# Nanobody mutations against a DUF4144 domain-containing protein

The target is a DUF4144 domain-containing protein from Thaumasiovibrio subtropicus, or possibly one domain of it: MIGTPQWPCILKLEGDDELLYLHDAQTFVDECKALMTTAGDRVIDSMGQSYSIDLNGEDTPILSPLKTVYTAYQLSQLIQAHEFSKAQVCLTKIQFAAVADAIAALAFSE

The starting binder is a 114-residue nanobody: QVQLVESGGGLVQAGGSLRLSCAASGSIRIYYIIGWYRQAPGKQRELVAAIRGRGSTEYADSVKGRFTLSRDNAKNTVYLQMNSLKPEDTAVYYCNVERYDPYWGQGTQVTVSS

Folding the sequences together gives this model.
Amino acid sequence: MIGTPQWPCILKLEGDDELLYLHDAQTFVDECKALMTTAGDRVIDSMGQSYSIDLNGEDTPILSPLKTVYTAYQLSQLIQAHEFSKAQVCLTKIQFAAVADAIAALAFSE
Amino acid sequence: QVQLVESGGGLVQAGGSLRLSCAASGSIRIYYIIGWYRQAPGKQRELVAAIRGRGSTEYADSVKGRFTLSRDNAKNTVYLQMNSLKPEDTAVYYCNVERYDPYWGQGTQVTVSS
């Protein structure tokens, strides 16, 4: 049941437009130790597969695949919202051809 | 970069209370450290209270039991409830968030008269 995500991923915090870039599994583990996560938070991998996060009382959080698979259009919408939240200005429509391209672009948004 | 705006400072009598607010321009859930510092004239800025990720809230010994740090992630706002205020609490209070680099608000003046 536990899937291995295709890295890099993004972390989508429930209720927030600002996304976090997850280069690899170690980055994900480090973020979970440093941040307070909620049940509605999601990891989305380079193939668009979404995951829930389960903190089981150990140091290693568990990613469980969900039914939702994000399209490049949906990721483009998330990236556009992210950029708006950081710039606080209206941006030109952002559109990526592939999920992996959208996630890679997030690495340069910092 | 995030912008932080403190409010709620002012003049208060010793033994009184104030609630400071810090409004962030973006998500506060992405920061590893969220807290309040203060600086009295001629002194160095000192920690008052901080939340570190999923860890407990840390307080300076001088404010333990009197001050309470809290946050409202939905409103991107950090609070400092200050009770039983003393003249030595007089300072400019700064909101702080940190992920890799620290970010600071402009500060809000708190003055406690005897």

The site on the target takes in loop residues Leu13, Glu14, Asp16 and Glu18, strand residue Leu20, a helical stretch from Glu31 to Ala34, and the loop that follows from Leu35 to Asp41. Leu55, Lys86, Gln88 and Glu110 also belong to it.

All structures and changes in binding described here are computed, and none is measured. Every mutation is in the binder, which is numbered sequentially rather than by an antibody scheme. Each design is made from the current lead and compared with it, beginning with the starting sequence.

## The CDR1 and CDR2 loops

G53I, in CDR2, scores below the starting design. It puts a bulky, branched side chain where there was none. The model cannot place either binder on the target with confidence, so no contact explains the drop.

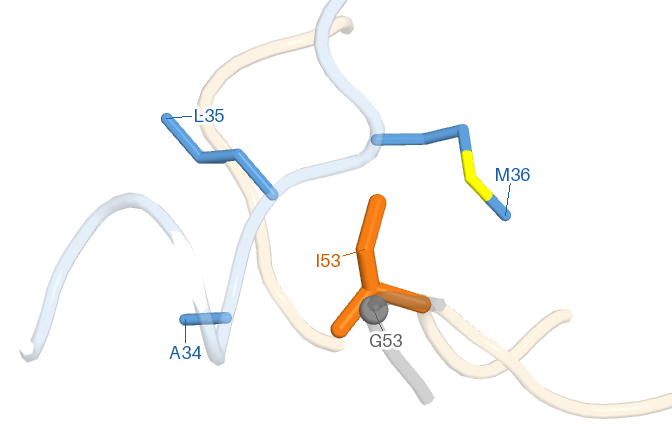
G53I near target Ala34, Leu35 and Met36, with the old side chain gray, the new one orange and target residues blue, as in all the close-ups. Each close-up shows one of several predicted models, with close polar atoms joined by dashes; the text follows the consensus of the predictions, so the two can differ.

S27W and R29L, made together in CDR1, are disfavored by the calculation. The pair makes the loop more hydrophobic and removes a positive charge. The binding position remains uncertain, and the two effects cannot be separated here.

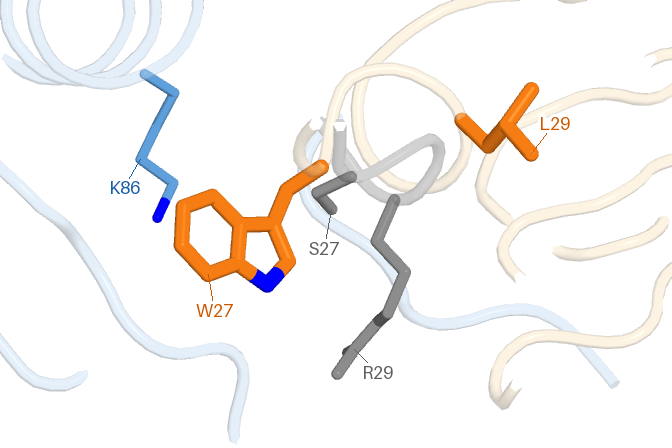
S27W and R29L, with the old binder laid onto the new pose and target Lys86 drawn.

With Y32D, also in CDR1, the binder is less likely to bind, by the model. A short acid replaces an aromatic ring, plausibly a poor match for a site with so many acids of its own, though there is no reliable complex in which to check this.

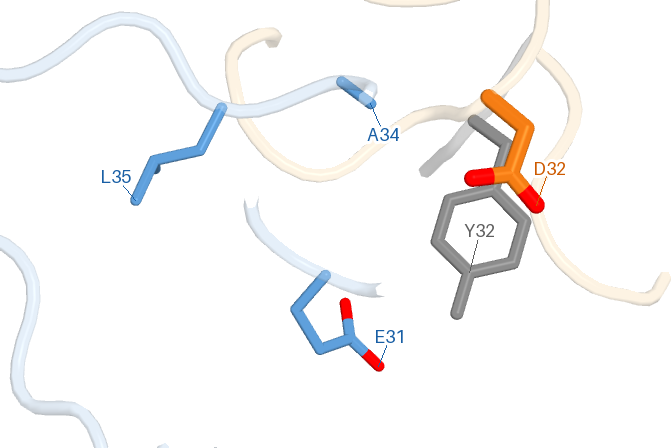
Y32D with target Glu31, Ala34 and Leu35.

Y32N also scores below the start, again without a settled pose. Asparagine is about the size of aspartate but neutral, so added negative charge is unlikely to be the whole problem at this position.

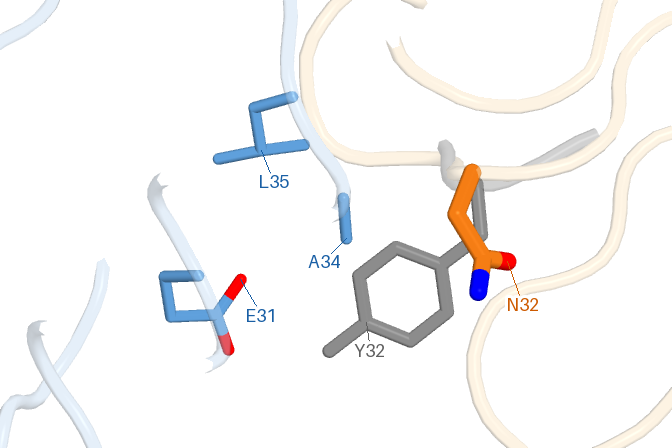
Y32N with target Glu31, Ala34 and Leu35.

S27H combined with Y32F is disfavored, and its placement is just as uncertain. Phenylalanine keeps the ring of binder Tyr32 and drops the hydroxyl, but the accompanying histidine prevents any conclusion about that hydroxyl.

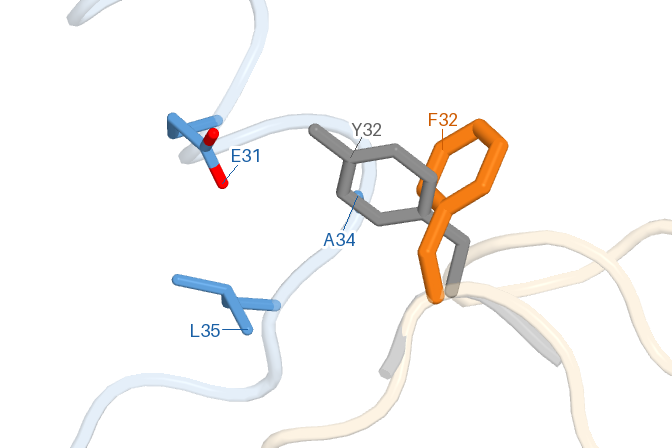
Y32F, from the design that also carries S27H, with target Glu31, Ala34 and Leu35.

R29L alone scores below the starting design. Exchanging this arginine for a hydrophobic side chain is therefore unfavorable even without the tryptophan, although there are still no dependable contacts to read. The starting sequence remains the current lead.

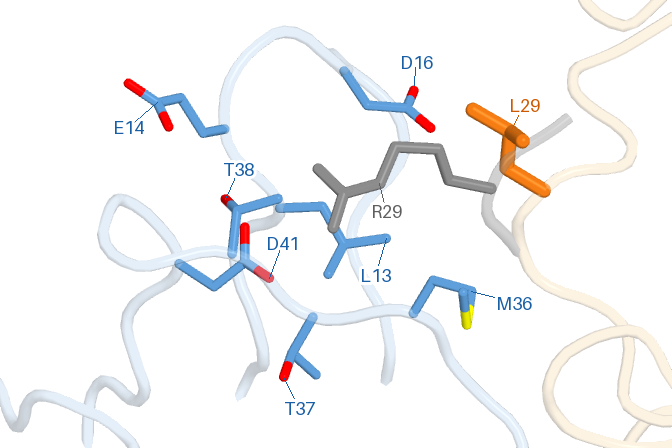
R29L with target Leu13, Glu14, Asp16, Met36, Thr37, Thr38 and Asp41.

## CDR1 and CDR3 against the target's loops and helix

I30K, in CDR1, improves the modelled interface and becomes the current lead. The model now places the binder with confidence. Binder Lys30 forms salt bridges with target Asp16 and Glu18 and packs against target Leu20. Lysine probably suits this spot because its hydrocarbon stem can lie against the leucine while its charged tip pairs with the acids, which isoleucine cannot do.

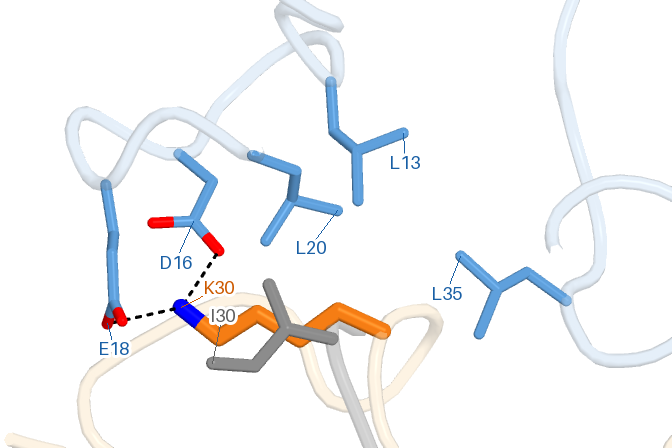
I30K with target Leu13, Asp16, Glu18, Leu20 and Leu35.

R29S scores far below the current lead. In the lead, binder Arg29 hydrogen-bonds to the backbone of target Glu14 and Met36, rests against Thr38 and forms a salt bridge with Asp41. Serine is too short to span these partners and has no charge, which may be why the complex is no longer well defined.

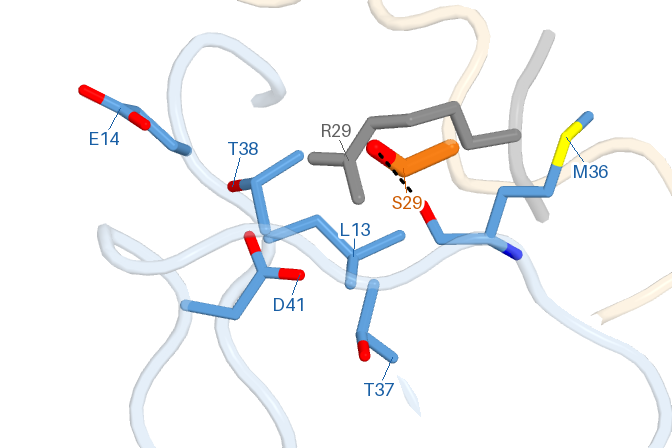
R29S with target Leu13, Glu14, Met36, Thr37, Thr38 and Asp41.

S27D is strongly disfavored by the calculation. Binder Ser27 lies against target Asp16, whereas the aspartate variant has no trustworthy pose. Repulsion between neighboring acids is a reasonable inference, and the larger side chain may also be unwelcome.

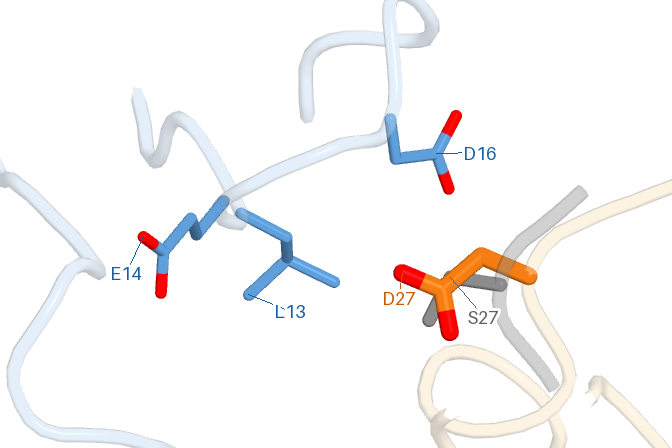
S27D with target Leu13, Glu14 and Asp16.

R99Y, in CDR3, makes the binder less likely to bind, by the model. Binder Arg99 packs against target Leu20 and forms a salt bridge with Glu31 on the helix. Tyrosine could supply hydrophobic surface but cannot replace the charge pairing, and the binder's position becomes uncertain.

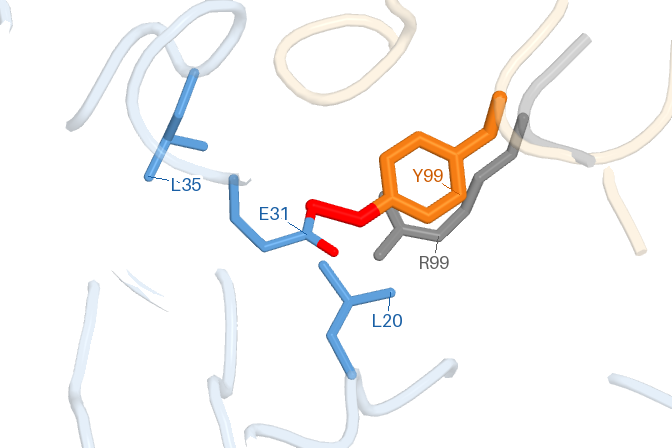
R99Y with target Leu20, Glu31 and Leu35.

With R29Q the modelled interface deteriorates sharply, and the model again fails to settle on a pose. Glutamine can donate hydrogen bonds, but it is shorter than arginine and offers target Asp41 no charge. Taken with leucine and serine, this suggests that the position needs both arginine's reach and its positively charged, hydrogen-bonding tip.

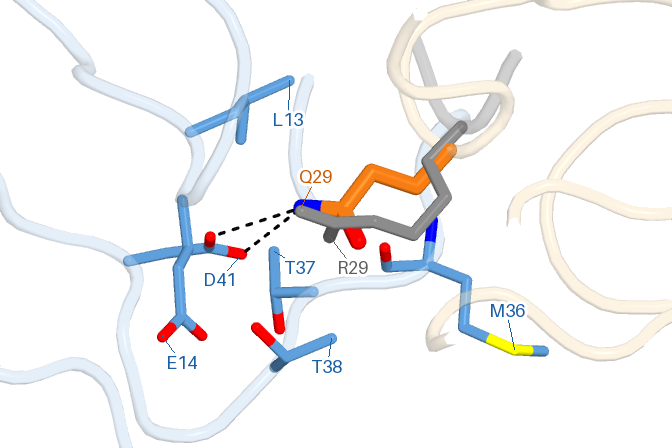
R29Q with target Leu13, Glu14, Met36, Thr37, Thr38 and Asp41.

## Loop positions near target Asp16, Ala34, Leu35 and Glu110

S27G in CDR1 and G53N in CDR2 together score far above the current lead, and both are carried forward. Binder Gly27 only grazes target Asp16, which the serine packed against. Binder Asn53, like the glycine before it, makes slight contact with target Ala34. Elsewhere, binder Arg29 gains packing against target Leu13, so CDR1 may be seated a little differently. These small shifts do not fully explain so large a gain, and this design cannot divide the credit between its mutations.

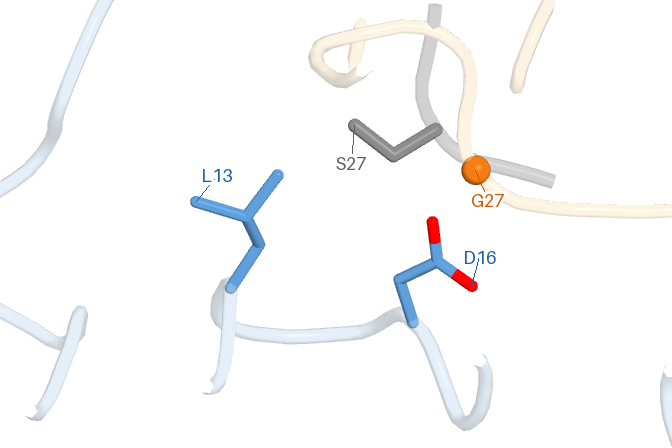
S27G, from the design that also carries G53N, with target Leu13 and Asp16.

Y31K, in CDR1, leaves the binder much less likely to bind, by the model. Binder Tyr31 only brushes target Leu35, yet the lysine variant cannot be placed reliably. The contacts do not account for this, though the ring may help support the loop's shape. Extra positive charge evidently does not help everywhere on this binder.

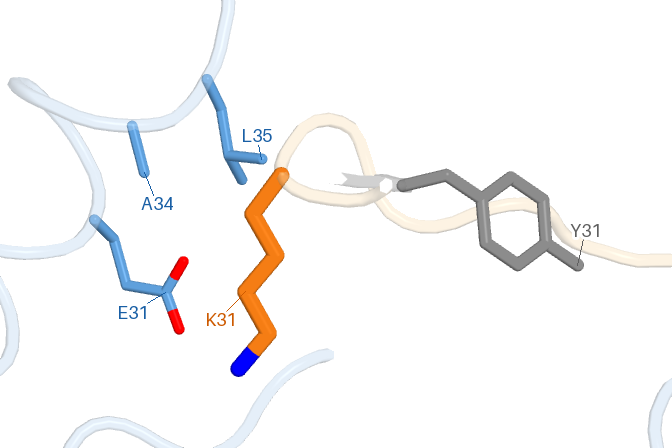
Y31K, with the variant laid onto the earlier design's pose and target Glu31, Ala34 and Leu35 drawn.

Y100R, in CDR3, is favored by the calculation and joins the current lead. Binder Tyr100 makes only glancing contact with target Glu110, while the arginine forms a salt bridge with it. The gain probably comes from giving that nearby acid a long, positively charged partner.

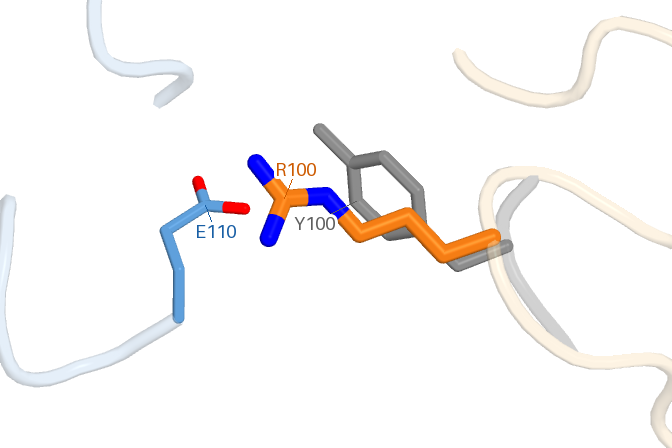
Y100R with target Glu110.

G27S, which restores the original serine, scores far below the current lead. Serine again packs against target Asp16, where glycine hardly reaches it, so more contact is not always better. Because binder Asn53 stays in place, this design shows that Gly27 matters in its own right. The loop may need glycine's backbone freedom or simply its lack of a side chain, and either would also fit the result with aspartate.

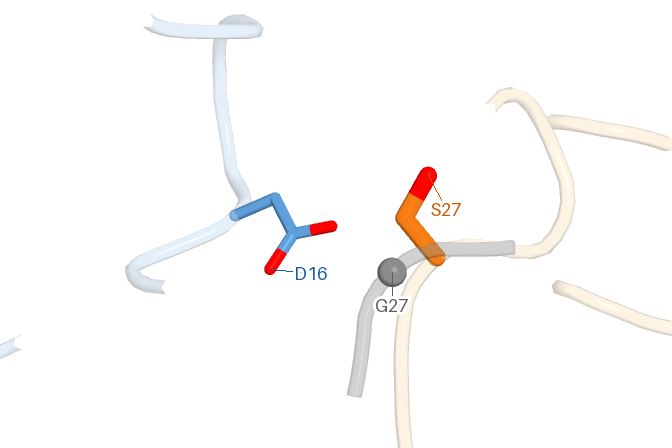
G27S with target Asp16.

## Loop positions near target Leu20 and the helix

R99S causes a large deterioration in the modelled interface. Serine is too small and too polar to reproduce the packing of binder Arg99 on target Leu20, and it cannot form the salt bridge to target Glu31. No convincing pose remains. Serine and tyrosine differ greatly in size but are both neutral, which points to charge as an important feature here.

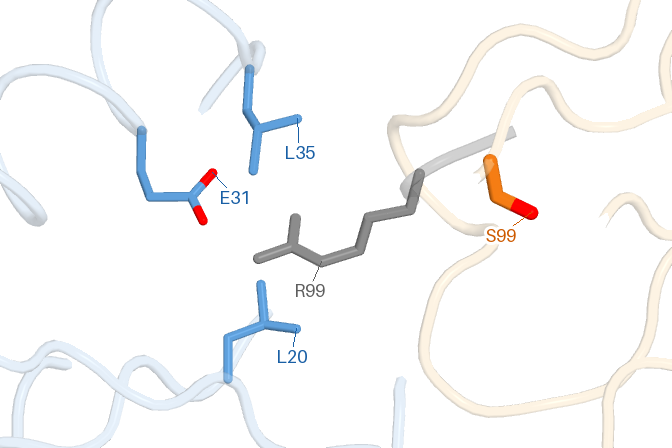
R99S, with the variant laid onto the earlier design's pose and target Leu20, Glu31 and Leu35 drawn.

K30A is strongly disfavored. In the lead, binder Lys30 pairs with target Asp16 and Glu18 and packs along Glu18 and Leu20. With alanine, as with the original isoleucine, the model finds no dependable placement. This supports the inference that the lysine's charge and reach help anchor the binder.

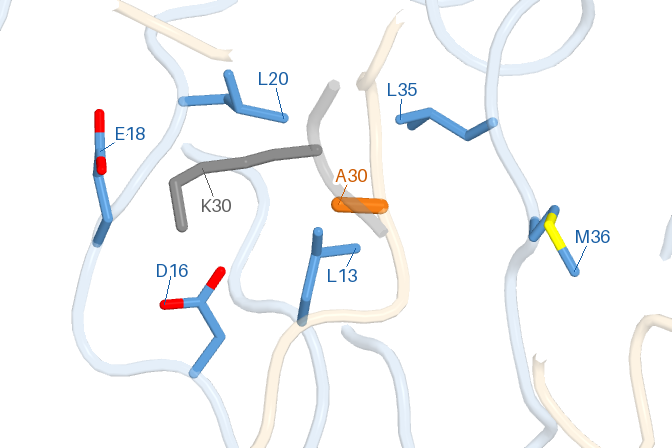
K30A with target Leu13, Asp16, Glu18, Leu20, Leu35 and Met36.

R54W, in CDR2, scores far below the current lead. Binder Arg54 hydrogen-bonds to the backbone of target Cys32 and lies along Lys33, Ala34, Leu35 and Met36, where the helix runs into a loop. Tryptophan keeps only the packing on Ala34. Its rigid ring probably cannot follow this surface and reach the backbone as the flexible arginine does.

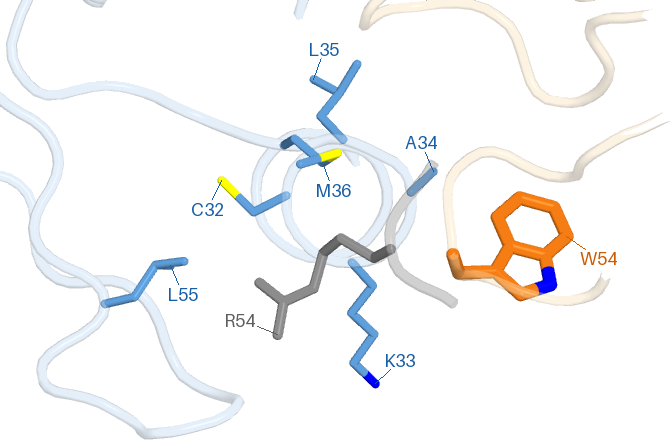
R54W with target Cys32, Lys33, Ala34, Leu35, Met36 and Leu55.

## The whole interface

The best design overall carries S27G, I30K, G53N and Y100R: QVQLVESGGGLVQAGGSLRLSCAASGGIRKYYIIGWYRQAPGKQRELVAAIRNRGSTEYADSVKGRFTLSRDNAKNTVYLQMNSLKPEDTAVYYCNVERRDPYWGQGTQVTVSS

It scores far above the start, and its predicted interface is moderately confident. In this model, binder Tyr32 hydrogen-bonds to target Glu31 and packs against Glu31, Ala34 and Leu35, which may explain why aspartate and asparagine are poor substitutes. Binder Asn53 now packs on target Leu35 and hydrogen-bonds to the backbone of Met36, although its own contribution is never isolated. Framework residue Gln1 of the binder makes a backbone-to-backbone hydrogen bond with target Lys86.

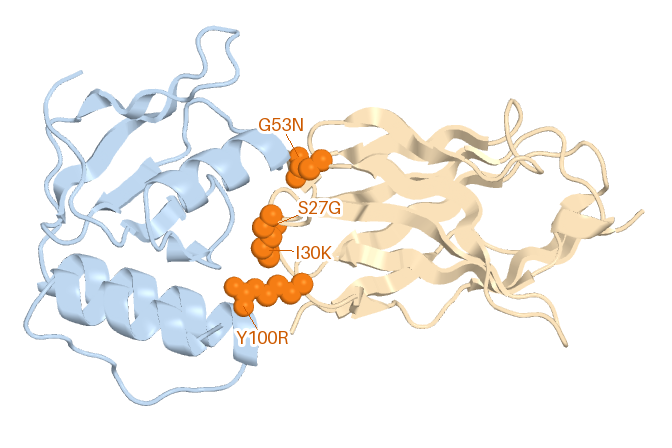
The whole final complex, with the target pale blue, the binder pale orange and the side chains that differ from the start as orange spheres.

The predictions favor long, positively charged side chains placed where the target offers them a specific partner. Binder Lys30 meets target Asp16 and Glu18, Arg29 meets Asp41 and nearby backbone, Arg99 meets Glu31, and Arg100 meets Glu110. The stems of Lys30 and Arg99 also pack on target Leu20, while binder Arg54 follows the end of the helix and bonds to its backbone. Around these residues, the predictions favor glycine at binder position 27 and tyrosine at 31 and 32, and they accommodate asparagine at 53.

The changes to avoid, by the same predictions, are neutral replacements at binder positions 29, 30 and 99, whether small or bulky, and tryptophan at 54. Serine or aspartate at 27, short polar side chains at 32 and isoleucine at 53 are also disfavored. So is lysine at 31, which suggests that positive charge pays off only where it fits the local structure.